# Editing a nanobody against a cyanobacterial peptidase A2 domain

The starting design is a nanobody modelled against a peptidase A2 domain-containing protein from Cyanophyceae, with its CDR2 loop lying across a largely hydrophobic patch.

Target: MLDGQKFPYKIIDTSSSMVDRMPYVPITLGLNGRSLNTEGLIDTGASVNVLPYELGLQLGFIWENENLSVILAGNLAHCQARAVVVEGQVNPFPTVNLAFAWTQAPSTPLILGQANFLFEFDVCFSRSQSEFAVRPRTVV

Starting nanobody: DVQLQESGGGLVQAGGSLRLSCAASGSILRFDTVGWWRQAPGKEREFVARIRYQIIKELADSVKGRFTISIDSAENTLALQMNRLKPEDTAVYYCFAERGSEYWGQGTQVTVSS

Predicted structure:
């Protein structure tokens, strides 16, 4: 069992008879004095963090000003994305810088992927107990 | 302490290729930025290429299309593949890494003869 802050899996009710449970972690994103309290899906299968379009706008990004394109994978590979960097905080841990592929793809959650959320935090998934644990990285 | 050691420099004729490597003490992946800067005689040190947060690759306009930057996590090295070299690329090339603090290698000489 990983030491750290424990979080419950979030129940995602679909229109089917099945109830999905997903590891959404509360996270505060910050940029230039702006702050957004939100939640992100921890996704070990995502190569990069993904920032939904509207959240990027709320943080103050202007699409036309962000010129470093990022290629997304999987069902998002057809969508444009641009690299942005914001502060991220998982309470009670210190703020870290997180790089996101800011995308215009519809209906995507905030995704916390391999680069670089999972380099900044170790995560232990206890699906059978509907919980997961997060701690800051242990190797510098 | 962080130690960065460059290798792969040398003398090459214009149009040729060189591959620079930078070995790091500890994991190269722990840094926010890793990259290459260069300094020609009598000039300021200038940006060549970097990788930010492991995925954001940026190259200086003067080297786009000719240079490629990559991380080899198995070898724990940062690489710079330099193709179609020009005399203007002659410089000492420095490995750079950063996460709050900046770390520089000692540099490796690249000389491109016409």

Numbering is sequential along each chain, with no antibody scheme. In CDR2, Y53 rests on target strand residues V85, N97 and A99, while Q54, I55, I56 and E58 meet target F119, V48, A83 and L68, respectively. From CDR1, L29 touches target F119 and R30 reaches target R137 and V140. In CDR3, R99 pairs with target E120.

All structures and outcomes here come from computation, not measurement. Every edit is to the nanobody, and each variant is compared with the parent sequence, the best design up to that point.

## 1. R99→L

R99 forms a salt bridge with target E120, close to the like-charged target R137. What's R99→L likely to do to binding?

It is predicted to diminish it, and the complex has no reliable pose. Losing the salt bridge probably costs more than easing any repulsion gains.

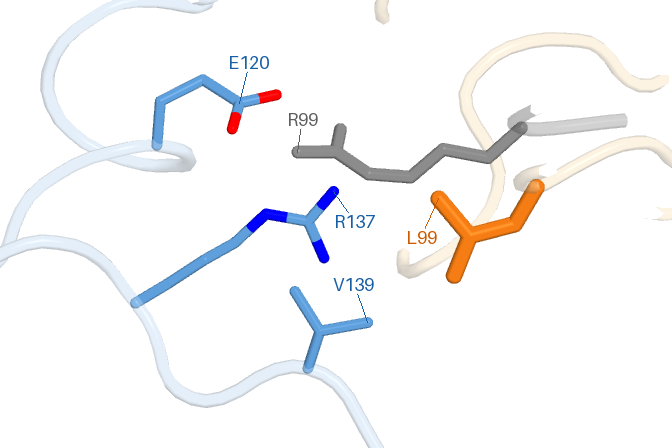
R99→L beside target E120, R137 and V139, with the old side chain gray, the new one orange and the target blue. In every panel, a dashed line is a polar contact in that particular model; a bond that most other predictions lack is treated as absent in the text.

## 2. I55→Y/E58→D

I55 touches target V48, and E58 lies against target L68. Does I55→Y/E58→D leave binding unchanged?

No, predicted binding goes up, and this becomes the parent sequence. Y55 reaches target V70 as well as V48, and D58 still meets L68, although R30 loses its backbone hydrogen bond to target R137. The ring may cover the hydrophobic surface better, but the two edits cannot be separated.

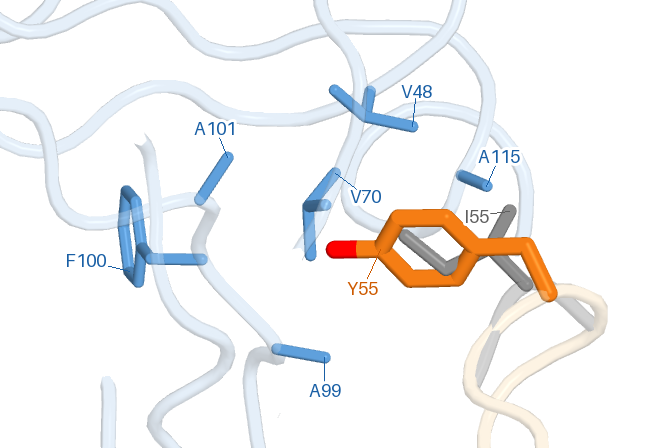
I55→Y with target V48, V70, A99, F100, A101 and A115.

## 3. L29→G/Y53→W

L29 leans on target F119, and Y53 covers target V85, N97 and A99. What's the likely effect of L29→G/Y53→W?

A large predicted loss, with no dependable placement. Glycine removes a hydrophobic side chain and tryptophan may be too bulky, so either could be responsible.

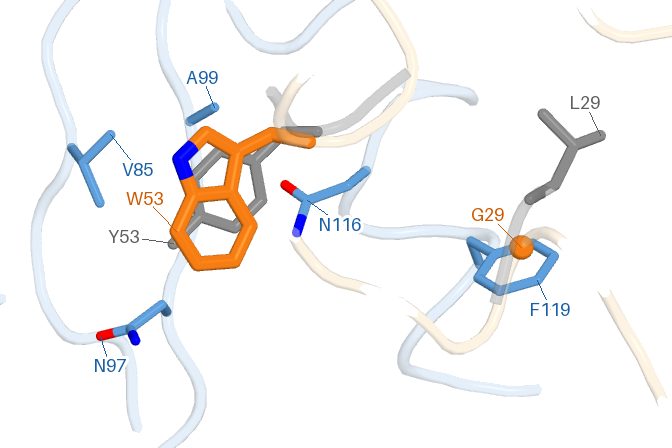
Y53→W and L29→G with target V85, N97, A99, N116 and F119.

## 4. R52→D/Y53→P/Y55→K

R52 grazes target V85, Y53 sits on the target's strands, and Y55 covers target V48 and V70. How's binding affected by R52→D/Y53→P/Y55→K?

Very negatively in the prediction, which leaves the pose uncertain. Removing both rings, constraining the backbone and bringing charge to a nonpolar patch could all contribute.

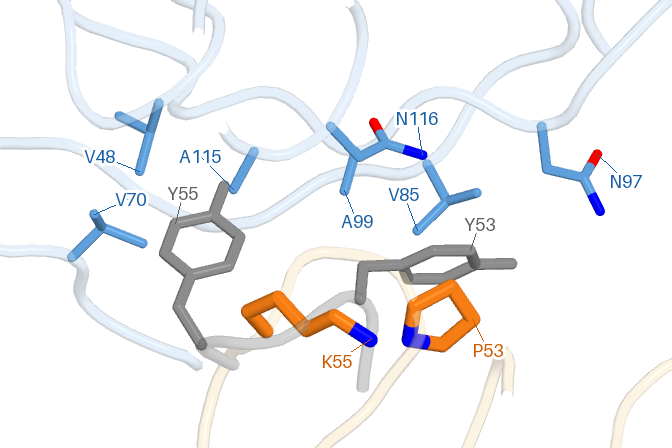
Y55→K and Y53→P, laid onto the parent's pose, with target V48, V70, V85, N97, A99, A115 and N116.

## 5. R52→D/R99→H

R52 only brushes target V85, while R99 pairs with target E120. What's R52→D/R99→H likely to do to binding?

It is predicted to diminish it greatly. Neither new residue holds a steady contact. Y55 gains a hydrogen bond to the backbone of target A99, and D32 is no longer close to target E120. Histidine, shorter and mostly neutral, probably cannot replace the salt bridge, though R52→D may also cost.

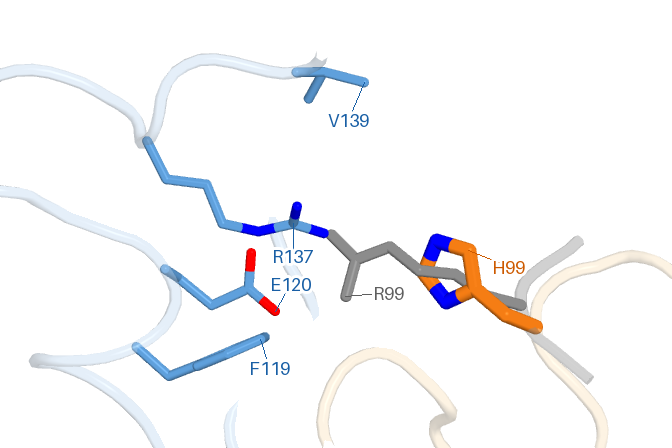
R99→H with target F119, E120, R137 and V139.

## 6. Y53→F

Y53 lies over target V85, N97 and A99. Does Y53→F leave binding unchanged?

Yes, predicted binding is about the same, and the parent keeps Y53. Phenylalanine touches the same residues, suggesting that the ring matters more here than the hydroxyl.

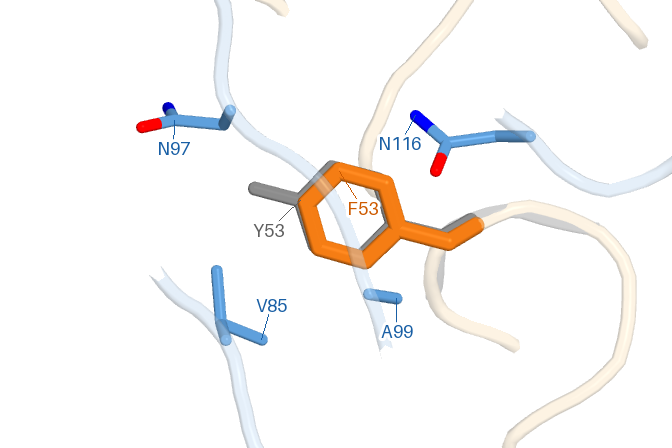
Y53→F with target V85, N97, A99 and N116.

## 7. R30→L/Y53→N/I56→D

R30 hydrogen-bonds to the backbone of target V140, Y53 rests on the target's strands, and I56 touches target A83. What's the likely effect of R30→L/Y53→N/I56→D?

A steep fall in predicted binding, without a trustworthy pose. Asparagine and aspartate seem poorly suited to these largely nonpolar sites, but no edit can be singled out.

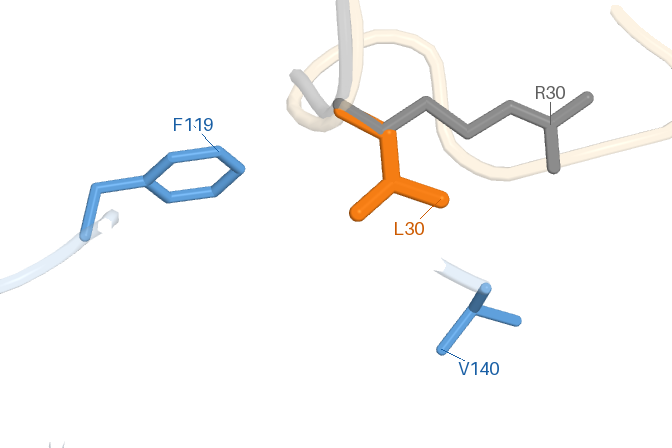
R30→L, laid onto the parent's pose, with target F119 and V140.

## 8. Y53→P/I56→V

Y53 and I56 meet the target's strands around V85 and A83, respectively. How's binding affected by Y53→P/I56→V?

Predicted binding drops sharply, and no clear arrangement emerges. Proline removes the aromatic ring and may distort CDR2, so the milder valine edit cannot be judged separately.

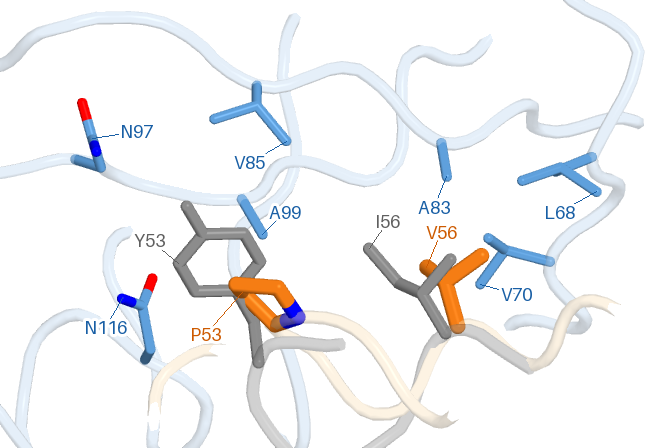
Y53→P and I56→V, laid onto the parent's pose, with target L68, V70, A83, V85, N97, A99 and N116.

## 9. I56→D/R99→K

I56 contacts target A83, and R99 bridges to target E120. What's I56→D/R99→K likely to do to binding?

It is predicted to weaken it severely, leaving the placement in doubt. Lysine keeps the positive charge but may miss arginine's geometry, or aspartate beside nonpolar A83 may account for the loss.

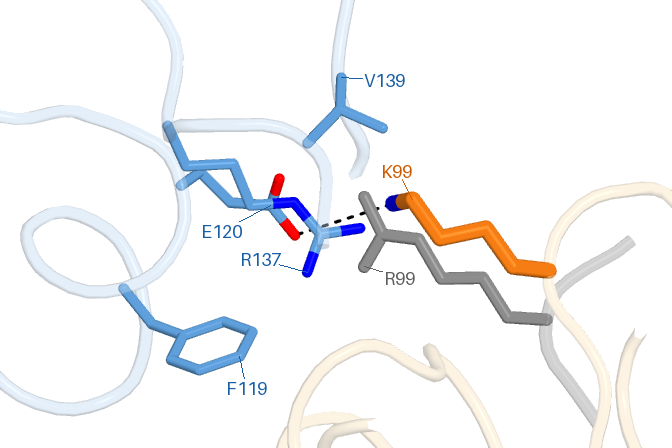
R99→K with target F119, E120, R137 and V139.

## 10. D32→N

D32 sits near target E120, and both are negatively charged. Does D32→N leave binding unchanged?

No, predicted binding goes down. N32 makes only glancing contact with target N97 and E120. Removing a like charge would ordinarily help, and the contacts do not explain the loss.

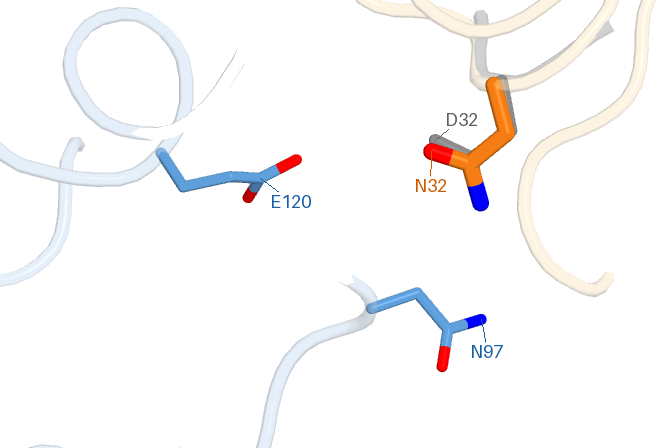
D32→N with target N97 and E120.

## 11. Y55→F

Y55 rests against target V48 and V70. What's the likely effect of Y55→F?

A predicted gain, making this the parent sequence. F55 keeps those contacts and adds target A99, F100 and A115, while Q54 also meets A115. Without the hydroxyl, the ring probably settles more snugly into this hydrophobic pocket.

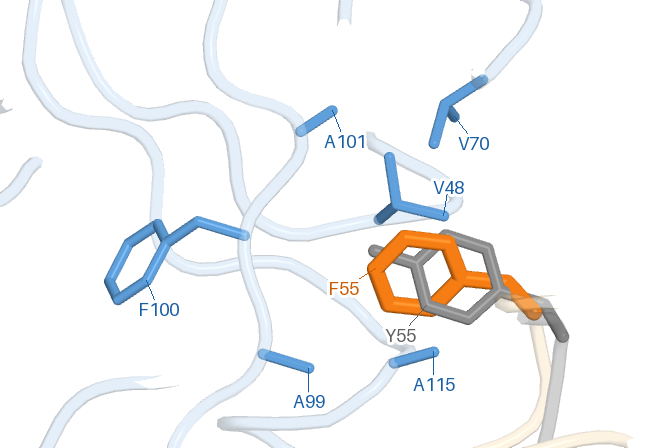
Y55→F with target V48, V70, A99, F100, A101 and A115.

## 12. R52→G

R52 makes only light contact with target V85. How's binding affected by R52→G?

Predicted binding suffers heavily, and the pose becomes unreliable. So light a contact does not explain this. Arginine may support the shape of CDR2, which would also fit the losses in both variants carrying R52→D.

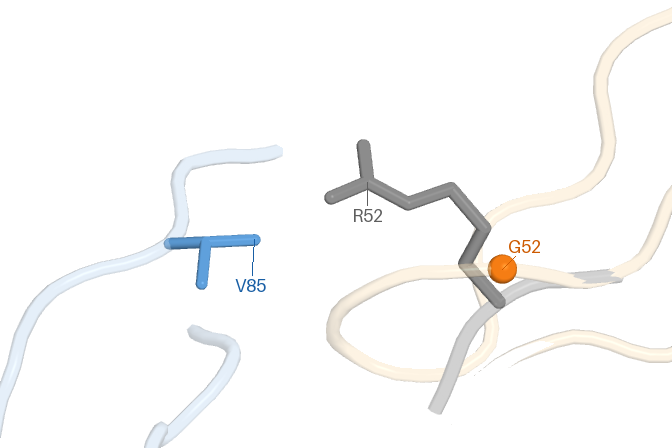
R52→G, laid onto the parent's pose, with target V85.

## 13. R30→V

R30 now lies against target V140. What's R30→V likely to do to binding?

Little or nothing, by the prediction, so the parent keeps R30. Valine touches target F119 instead, and one contact may simply stand in for the other.

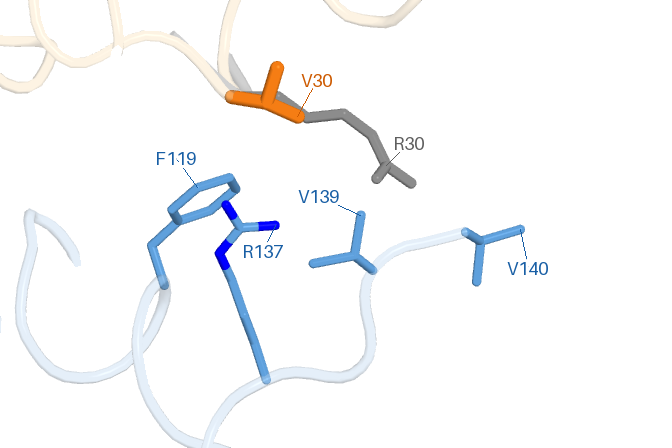
R30→V with target F119, R137, V139 and V140.

## 14. Y53→K

In this parent, Y53 covers target V85, N97 and A99 and also hydrogen-bonds to N97. Does Y53→K leave binding unchanged?

No, predicted binding falls a long way, with no convincing pose. Since phenylalanine was tolerated earlier, the likely problem is trading a flat ring for a flexible, charged chain.

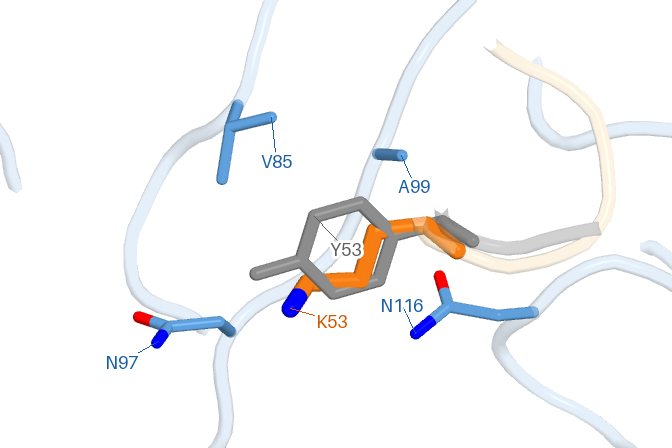
Y53→K with target V85, N97, A99 and N116.

## 15. Y53→I/F55→M/R99→W

Y53 covers the target's strands, F55 occupies the pocket by target V48 and V70, and R99 pairs with target E120. What's the likely effect of Y53→I/F55→M/R99→W?

A large predicted loss, and the model cannot place the nanobody with confidence. Hydrophobic replacements apparently do not make up for losing both rings and the salt bridge, though each edit's share is unknown.

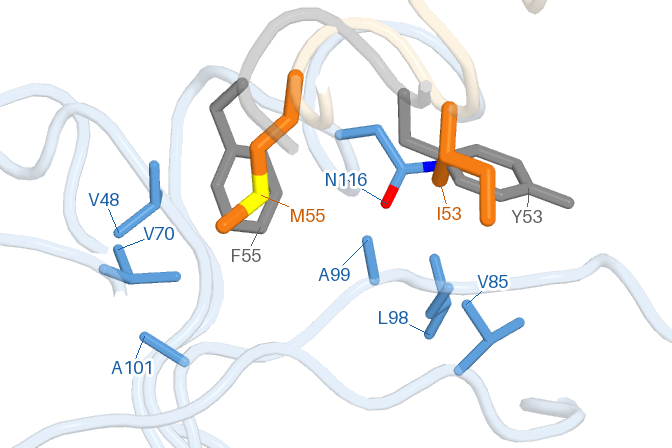
Y53→I and F55→M with target V48, V70, V85, L98, A99, A101 and N116.

## 16. L29→I/K57→T/S101→R

L29 now only skims target F119, K57 brushes target L68, and S101 has no steady partner. How's binding affected by L29→I/K57→T/S101→R?

Positively in the prediction, and all three edits are kept. I29 sits more firmly against F119, T57 still only brushes L68, and R101 finds no lasting contact. Better packing at position 29 is a plausible reason, but that edit is not tested alone.

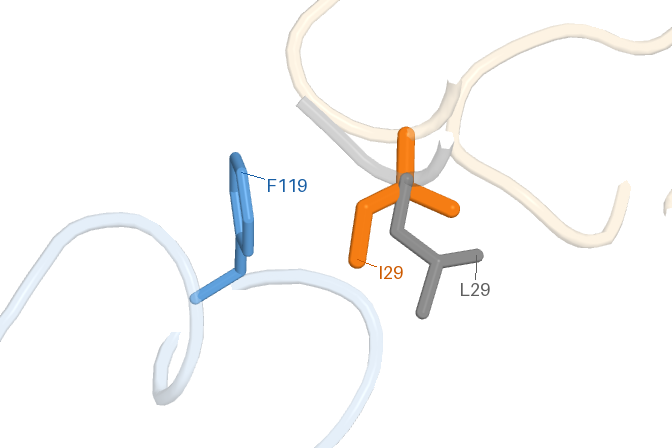
L29→I with target F119.

## The resulting design

Variant 16 is the best overall, carrying L29→I/I55→F/K57→T/E58→D/S101→R relative to the start. Its predicted binding is far better than the starting design's, and its modelled interface is moderately confident.

Final nanobody: DVQLQESGGGLVQAGGSLRLSCAASGSIIRFDTVGWWRQAPGKEREFVARIRYQFITDLADSVKGRFTISIDSAENTLALQMNRLKPEDTAVYYCFAERGREYWGQGTQVTVSS

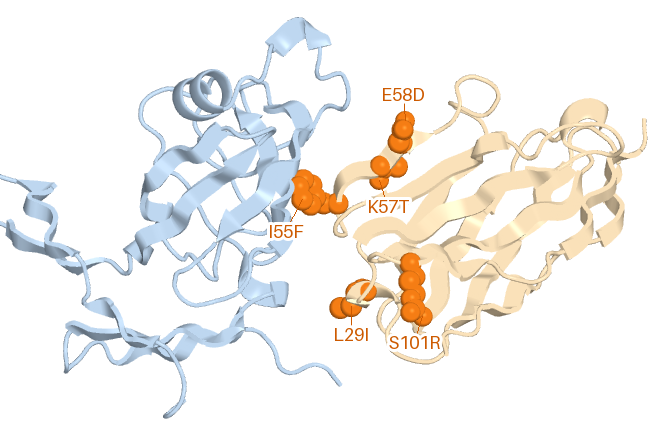
The whole final complex, with the target pale blue, the nanobody pale orange and the side chains that differ from the start as orange spheres.

## What this target wants from a binder

The predictions favor an interface led by CDR2. Binder position 55 prefers phenylalanine to tyrosine in the pocket formed by target V48, V70, A99, F100 and A115. Position 53 suits tyrosine or phenylalanine over target V85, N97 and A99. Beside them, the best design places hydrophobic I56 against target L68 and A83, and D58 against L68.

Outside CDR2, the predictions favor arginine at binder position 99, paired with target E120, and a branched hydrophobic residue at 29 against target F119. Position 30 accepts arginine or valine.

They argue against lysine at 53, leucine at 99, glycine at 52 and asparagine at 32, so neither a light contact nor a nearby like charge makes a residue safe to replace. Proline at 53 and aspartate at 52 or 56 also look unfavorable, though they are seen only alongside other edits.